Nanobody mutations at the surface of a Sinorhizobium DUF982 protein

The target was a DUF982 domain-containing protein from an unclassified Sinorhizobium, and the sequence used may be one domain of it.

Target sequence: MEDRKPFDPLTFETGRKPGEWRDIGNTADVALWLMQEWRGDPDGEAYQTALKVCLWVLDGQLPADDAREAFKAALKEAGLFFRE

Starting binder, a 125-residue nanobody numbered sequentially along its chain: EVQLQASGGGFVQPGGSLRLSCAASGYTKTINIIGWFRQAPGKEREFVSAISWRGGGDTYYADSVKGRFTISRDNSKNTVYLQMNSLRAEDTATYYCAPLFDLLFVKYINYLSYWGQGTQVTVSS

Predicted starting complex, target first:
Amino acid sequence: MEDRKPFDPLTFETGRKPGEWRDIGNTADVALWLMQEWRGDPDGEAYQTALKVCLWVLDGQLPADDAREAFKAALKEAGLFFRE
Amino acid sequence: EVQLQASGGGFVQPGGSLRLSCAASGYTKTINIIGWFRQAPGKEREFVSAISWRGGGDTYYADSVKGRFTISRDNSKNTVYLQMNSLRAEDTATYYCAPLFDLLFVKYINYLSYWGQGTQVTVSS
């Protein structure tokens, strides 16, 4: 509940509508976004990898920065921009 | 956005049956698994059952409901059903449905609390 596995935030394009950006700064929020709001291809390799990395980070098996990097890869795969 | 709406609850005597429905709408491409959860007053939300939304339709059950509850889906209606038989007083709870990528996300159920209102099941004499 309490350990959301935070990382240095980034701002990203949501893909829900033109010009919409959001900040994100923890692994739990990345997992929720990928499961509930994601507009990219759900069969994308980087997308699926990002979900698996989030599980491992939440379970304490990987550092939170790995989720940050996996999310950036998923955004790139989907053609969505981000700023760090 | 993914939207899931649970319905079909009611009052039933012990030993009775109910069928719950979970209707999916919106951007459902990212749903991998749909899970049923329940929460009794004063208790934490607990896993009940799940079914693969994509792929082969694999089913999963908590030990406390195995053999009594059956989960199924109707692809044409974007709906998952939970058939609850042989109901007991301990099954009294608000039932919720939620999307999951993997069953390991059940550990993080608090992140799913933003999904809709649940449906009340009350089992009483």

The target site comprised a helical face, with hydrophobic A28, A31, L32, M35, L51, L55 and L58 among polar residues such as D3, R4, Q36 and D59, and a loop spanning W38 to D43. The binder's CDR3 initially covered the helices, while its N-terminus, CDR1 and CDR2 met the loop. The baseline was the best design so far. All structures and binding effects were computed and would need experimental confirmation.

Trial 1. Upon Y27→D in CDR1, R54→V in CDR2 and Y111→K in CDR3, the complex was predicted to form less readily. Binder Y27 had rested against target R39 and hydrogen-bonded to its backbone, binder R54 had formed a salt bridge with target D43, and binder Y111 had lain on target R4 and A28. The variant had no reliable pose, and the mutations could not be assessed separately. The baseline was retained.

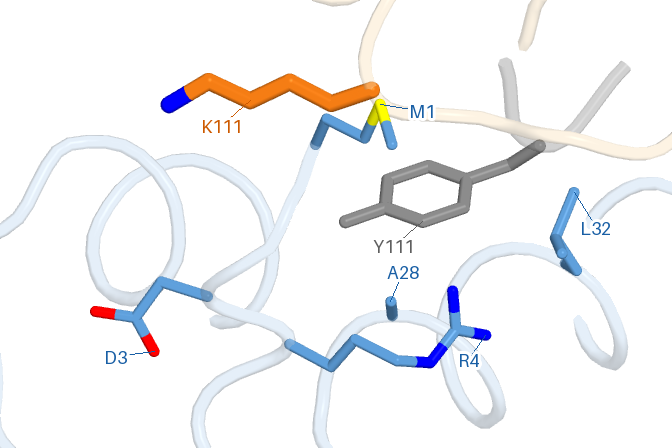
Y111→K, overlaid on the earlier pose near target D3, R4 and A28, with the old side chain gray, the new one orange and target residues blue. In every panel, a dashed line is a polar contact in that particular model; the description keeps to bonds found in a majority of the models.

Trial 2. Y27→E alone reduced predicted binding and was not kept. Glutamate might have paired with target R39, but no dependable pose emerged. A complementary charge was apparently insufficient to replace the tyrosine's packing and backbone hydrogen bond.

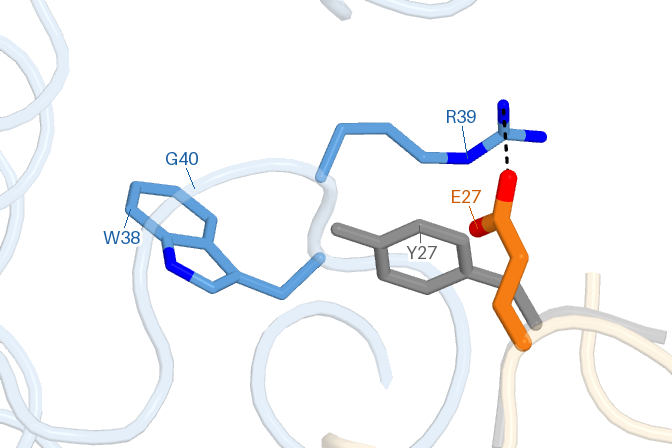
Y27→E beside target W38, R39 and G40.

Trial 3. As a result of Y27→A, R54→S and N110→W, predicted affinity was lost. The small side chains could not reproduce the ring packing on target R39 or the salt bridge to target D43, and the tryptophan replaced a CDR3 residue that only grazed target M1. The binder's placement became uncertain, and the set was discarded.

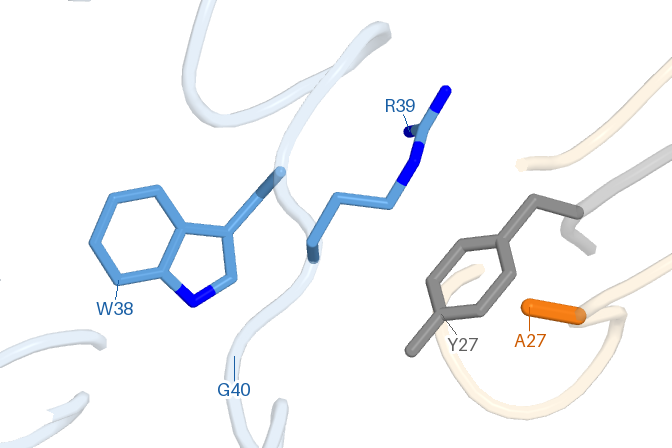
Y27→A beside target W38, R39 and G40.

Trial 4. Upon F105→L in CDR3, the modelled complex formed less readily. The phenylalanine had packed against target A31, M35 and L55, whereas the variant could not be placed reliably. Since leucine is also hydrophobic, the ring's size and shape probably mattered. F105 was retained.

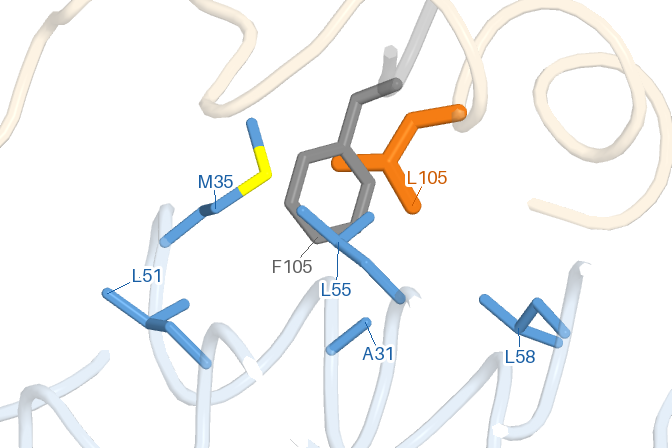
F105→L among target A31, M35, L51, L55 and L58.

Trial 5. T30→R in CDR1 with L104→Q in CDR3 did essentially nothing to predicted binding. The threonine had packed on target W38 and hydrogen-bonded to the M35 backbone. The longer arginine added bonds to the Q36 and W38 backbones and packing on Q36 and E37, while the glutamine touched target L55 as leucine had. Binder Y114 gained contact with target Q36, but binder V2 lost its bond to Q36 and binder Y27 its hold on target R39. Gains and losses may have cancelled, and the baseline stood.

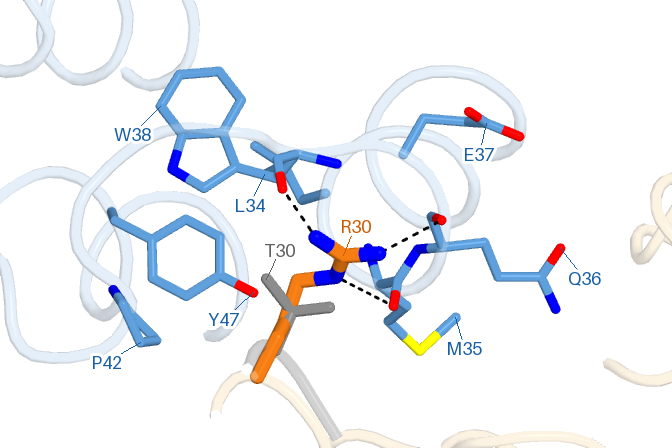
T30→R near target M35, Q36, E37 and W38.

Trial 6. As a result of L104→G and Y111→L, both in CDR3, predicted affinity rose greatly. Glycine gave up nearly all contact with target L55, while neighboring binder F105 gained packing on target L58. Position 111 moved from packing on target R4 and A28 to packing on D3, with a hydrogen bond from its backbone to R4. Smaller side chains may have let CDR3 settle more closely, although neither mutation was tested alone. The pair entered the baseline.

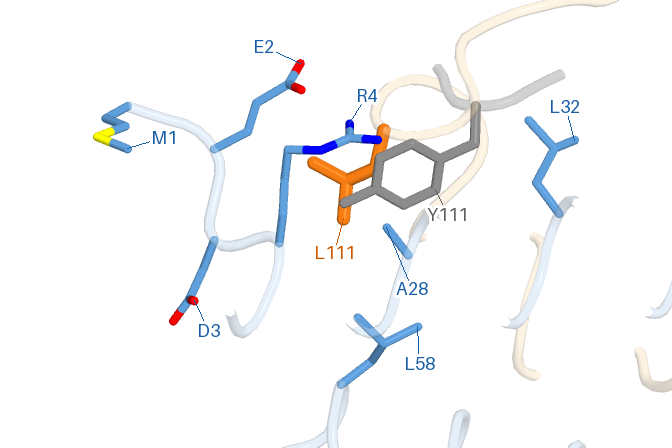
Y111→L near target D3, R4 and A28.

Trial 7. Upon F105→L in this new baseline, the complex was predicted to form far less readily. The ring now spanned target A31, M35, L51, L55 and L58, but leucine reached only M35. Binder F101 exchanged contact with target Q48 for L55, and binder Y108 lost its packing on L55. Leucine appeared too small to fill this hydrophobic patch and was not adopted.

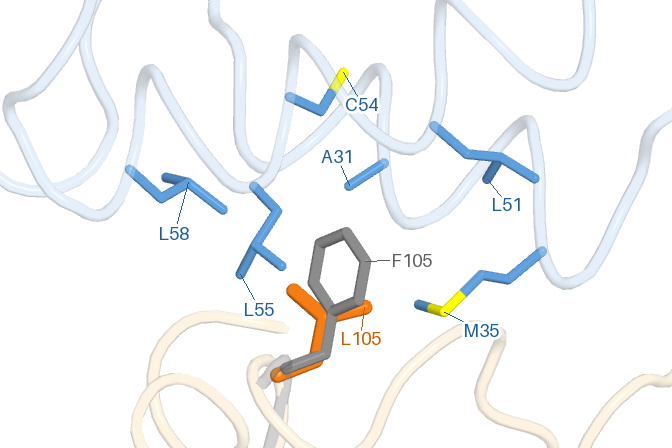
F105→L facing target A31, M35, L51, L55 and L58.

Trial 8. Y27→F with the CDR3 mutations L100→A and L111→N sharply reduced predicted binding. In this baseline, binder Y27 only skimmed the target loop and binder L100 only skimmed target M35, whereas L111 made definite contacts with target D3 and R4. The polar asparagine may have disturbed these, or alanine may have weakened support for CDR3. With no reliable pose the cause remained open, and none was kept.

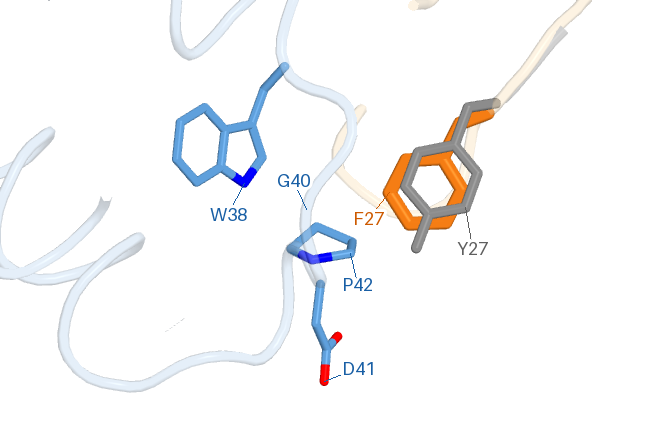
Y27→F, overlaid on the earlier pose near target W38, G40 and P42.

Trial 9. As a result of F105→Y, predicted affinity was neither gained nor lost. Tyrosine preserved the ring's hydrophobic contacts and added hydrogen bonds to the backbones of target L51 and L55. The cost of removing water from its hydroxyl may have offset those bonds. The baseline kept phenylalanine.

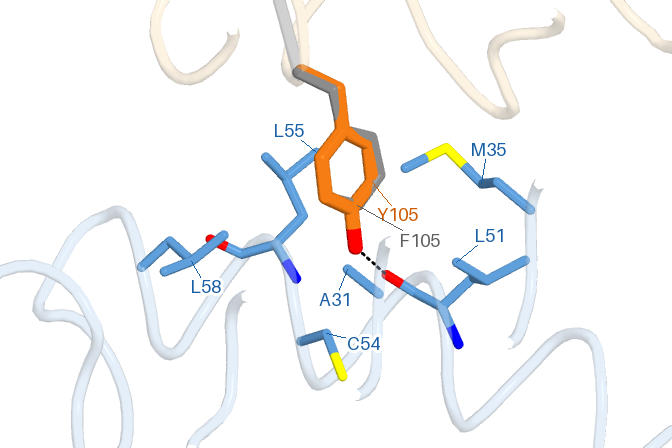
F105→Y among target A31, M35, L51, L55 and L58.

Trial 10. Upon K29→G in CDR1 with F101→G and L111→E in CDR3, the modelled complex formed much less readily. Binder K29 had been in marginal contact with target P42, but binder F101 had covered target M35, Q48, L51 and K52. Glycine removed that ring, and glutamate introduced negative charge where leucine had met target D3. Either was a plausible cause. The variant lacked a dependable pose and was dropped.

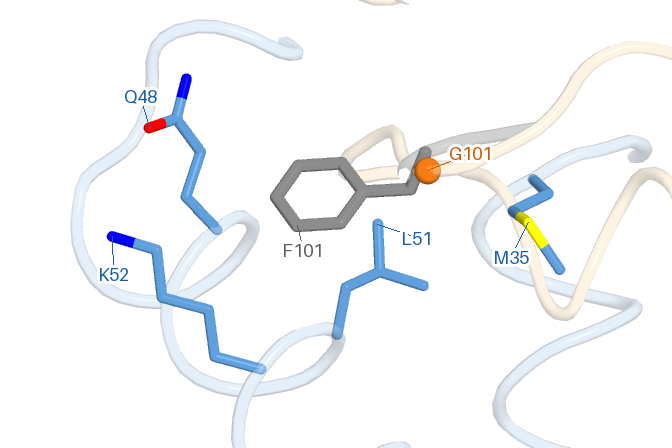
F101→G, overlaid on the earlier pose against target M35, Q48, L51 and K52.

Trial 11. K107→R with Y114→H, both in CDR3, left predicted binding about the same. Arginine kept the lysine's salt bridge to target D59, suggesting that either positive side chain suited this position. Histidine packed on target L32, which the tyrosine had only brushed, with no evident net benefit. The baseline was unchanged.

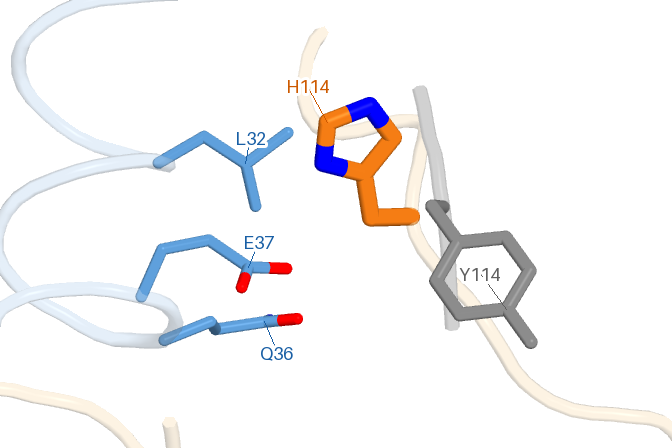
Y114→H near target L32, Q36 and E37.

Trial 12. As a result of Y27→S and L111→Q, predicted affinity fell. Position 27 touched the target loop only lightly before and after. Glutamine at 111 lost the packing on target D3 and the backbone bond to R4, remaining loosely near them. That was the clearer structural loss, although serine may have contributed. Neither was carried forward.

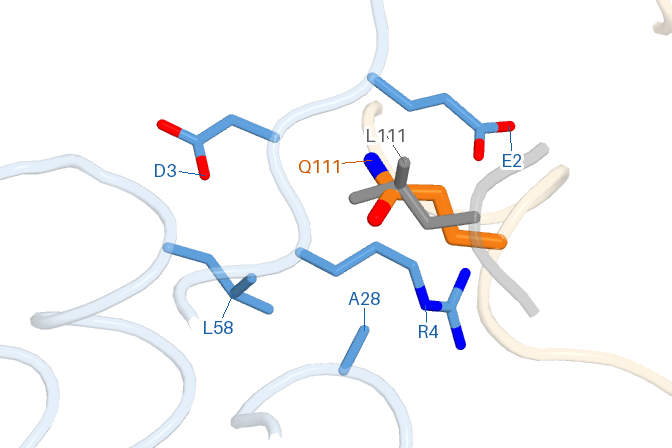
L111→Q near target E2, D3, R4 and A28.

Trial 13. Upon P99→A and Y108→T in CDR3, the complex was predicted to form far less readily, and no reliable pose remained. The proline had packed on target Q36 and probably stiffened CDR3. The tyrosine had lain across target L55, L58 and D59, hydrogen-bonding to the L58 and D59 backbones and to the D59 side chain. Threonine kept a hydroxyl but probably lacked the reach. Both original residues were retained.

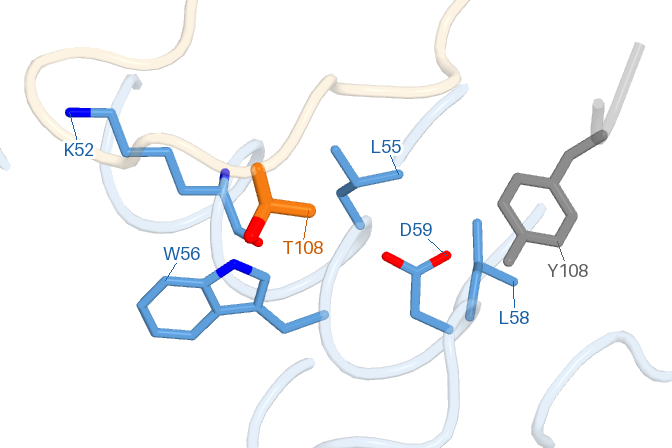
Y108→T, overlaid on the earlier pose near target L55, L58 and D59.

Trial 14. T30→S with F101→V greatly reduced predicted binding. Serine loosened the threonine's contact with target P42. Valine still met target M35 and L51 but no longer reached Q48 or K52, and new packing of binder L112 on M35 did not compensate. The result was consistent with a need for a large side chain at 101, though that mutation was not isolated. The baseline stood.

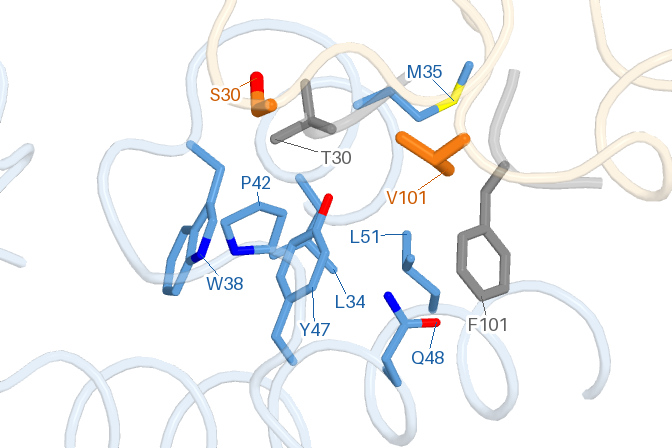
F101→V and T30→S near target M35, W38, P42, Q48 and L51.

Trial 15. As a result of F105→W, predicted affinity declined. Tryptophan kept all the phenylalanine's partners and also reached target C54, so the contacts did not explain the loss. Together with the leucine and tyrosine results, this suggested a patch sized for a six-membered ring. F105 stayed.

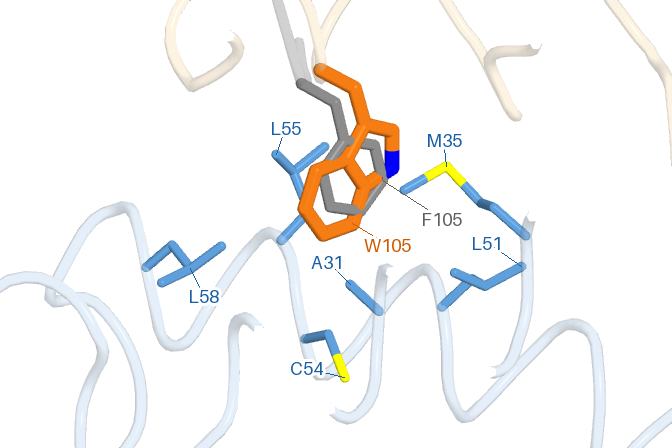
F105→W among target A31, M35, L51, C54, L55 and L58.

Trial 16. Upon S113→D in CDR3, the modelled complex formed more readily. Serine and aspartate both made only slight contact with target L32, leaving the gain unexplained by direct contacts. An effect on CDR3 conformation was possible. D113 joined the baseline.

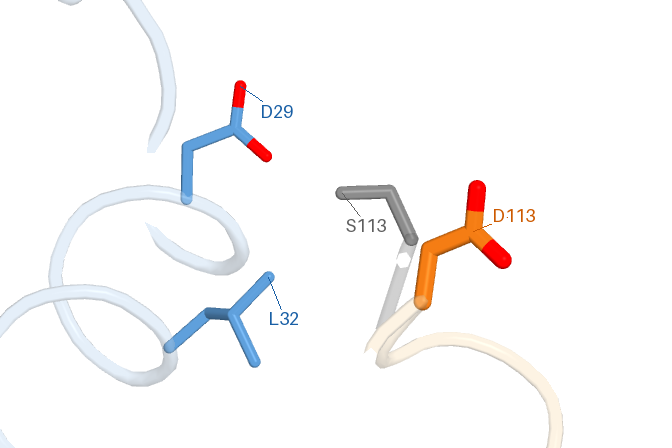
S113→D near target D29 and L32.

Trial 17. G104→Y reduced predicted binding. Tyrosine packed on target L55, which glycine had scarcely touched, but binder F105 lost its contact with target L58 and binder Y108 its bond to the L58 backbone. The added bulk appeared to displace more useful neighboring contacts, and glycine was retained.

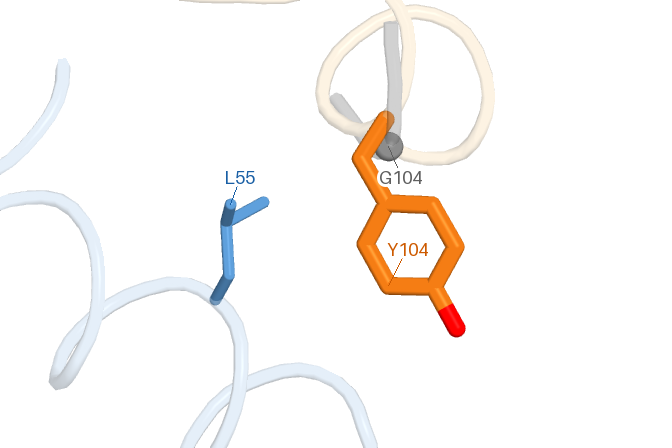
G104→Y beside target L55.

Trial 18. As a result of Y27→Q, T30→A and Y114→F, predicted affinity rose. In this baseline, binder Y27 packed on target W38 and R39 and hydrogen-bonded to the G40 backbone. Glutamine kept that bond and packed on P42 instead. Alanine at 30 retained target P42 but lost W38, phenylalanine at 114 left target L32 without finding a steady partner, and binder K29 lost contact with P42. Binder E1 gained packing on target R39 and a backbone-to-backbone bond with W38. Smaller CDR1 side chains may have made room for the N-terminus, but individual contributions were unresolved. All three mutations were kept.

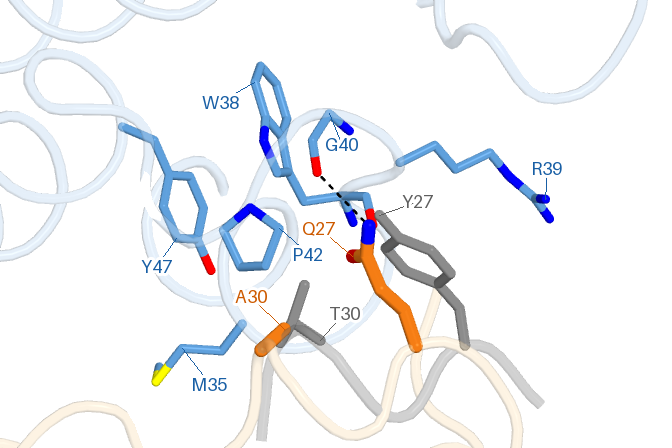
Y27→Q and T30→A near target W38, R39, G40 and P42.

The best design overall carried Y27→Q, T30→A, L104→G, Y111→L, S113→D and Y114→F. It was predicted to bind far better than the starting nanobody, with a confidently modelled interface.

Final sequence: EVQLQASGGGFVQPGGSLRLSCAASGQTKAINIIGWFRQAPGKEREFVSAISWRGGGDTYYADSVKGRFTISRDNSKNTVYLQMNSLRAEDTATYYCAPLFDLGFVKYINLLDFWGQGTQVTVSS

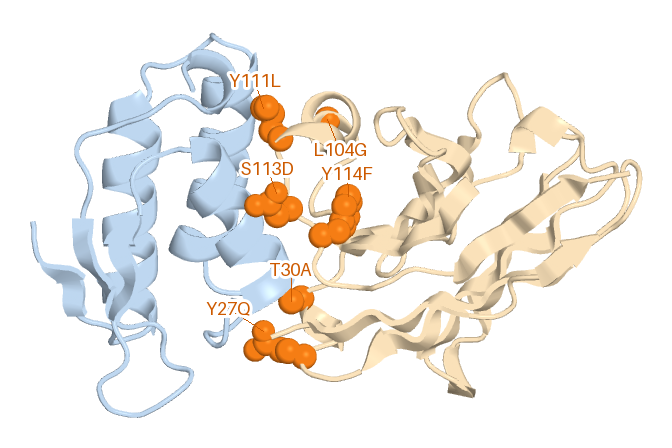
The final complex, with the target pale blue, the binder pale orange and side chains that differ from the start as orange spheres.

The predictions favored a binder that covered the target's helical face with CDR3 aromatic rings. The clearest preference was at binder position 105, where phenylalanine or tyrosine fitted against target A31, M35, L55 and L58, and both leucine and tryptophan fared worse. Binder F101 on target M35, Q48, L51 and K52, and binder Y108 on target L55, L58 and D59, also appeared to carry the interface, although they were shortened only alongside other mutations. Glycine at 104 with leucine at 111 was strongly favored as a pair, and aspartate was preferred to serine at 113.

Along the target loop, the favored design combined a neutral hydrogen-bonding Q27 with a small A30, and kept salt bridges from binder E1 to target R39 and from binder R54 to target D43. The predictions argued against shrinking the CDR3 rings, placing tyrosine at 104 or introducing an acid at 27 and, less directly, against polar or charged replacements for L111. Added contacts alone did not ensure better predicted binding, particularly when neighboring contacts were lost.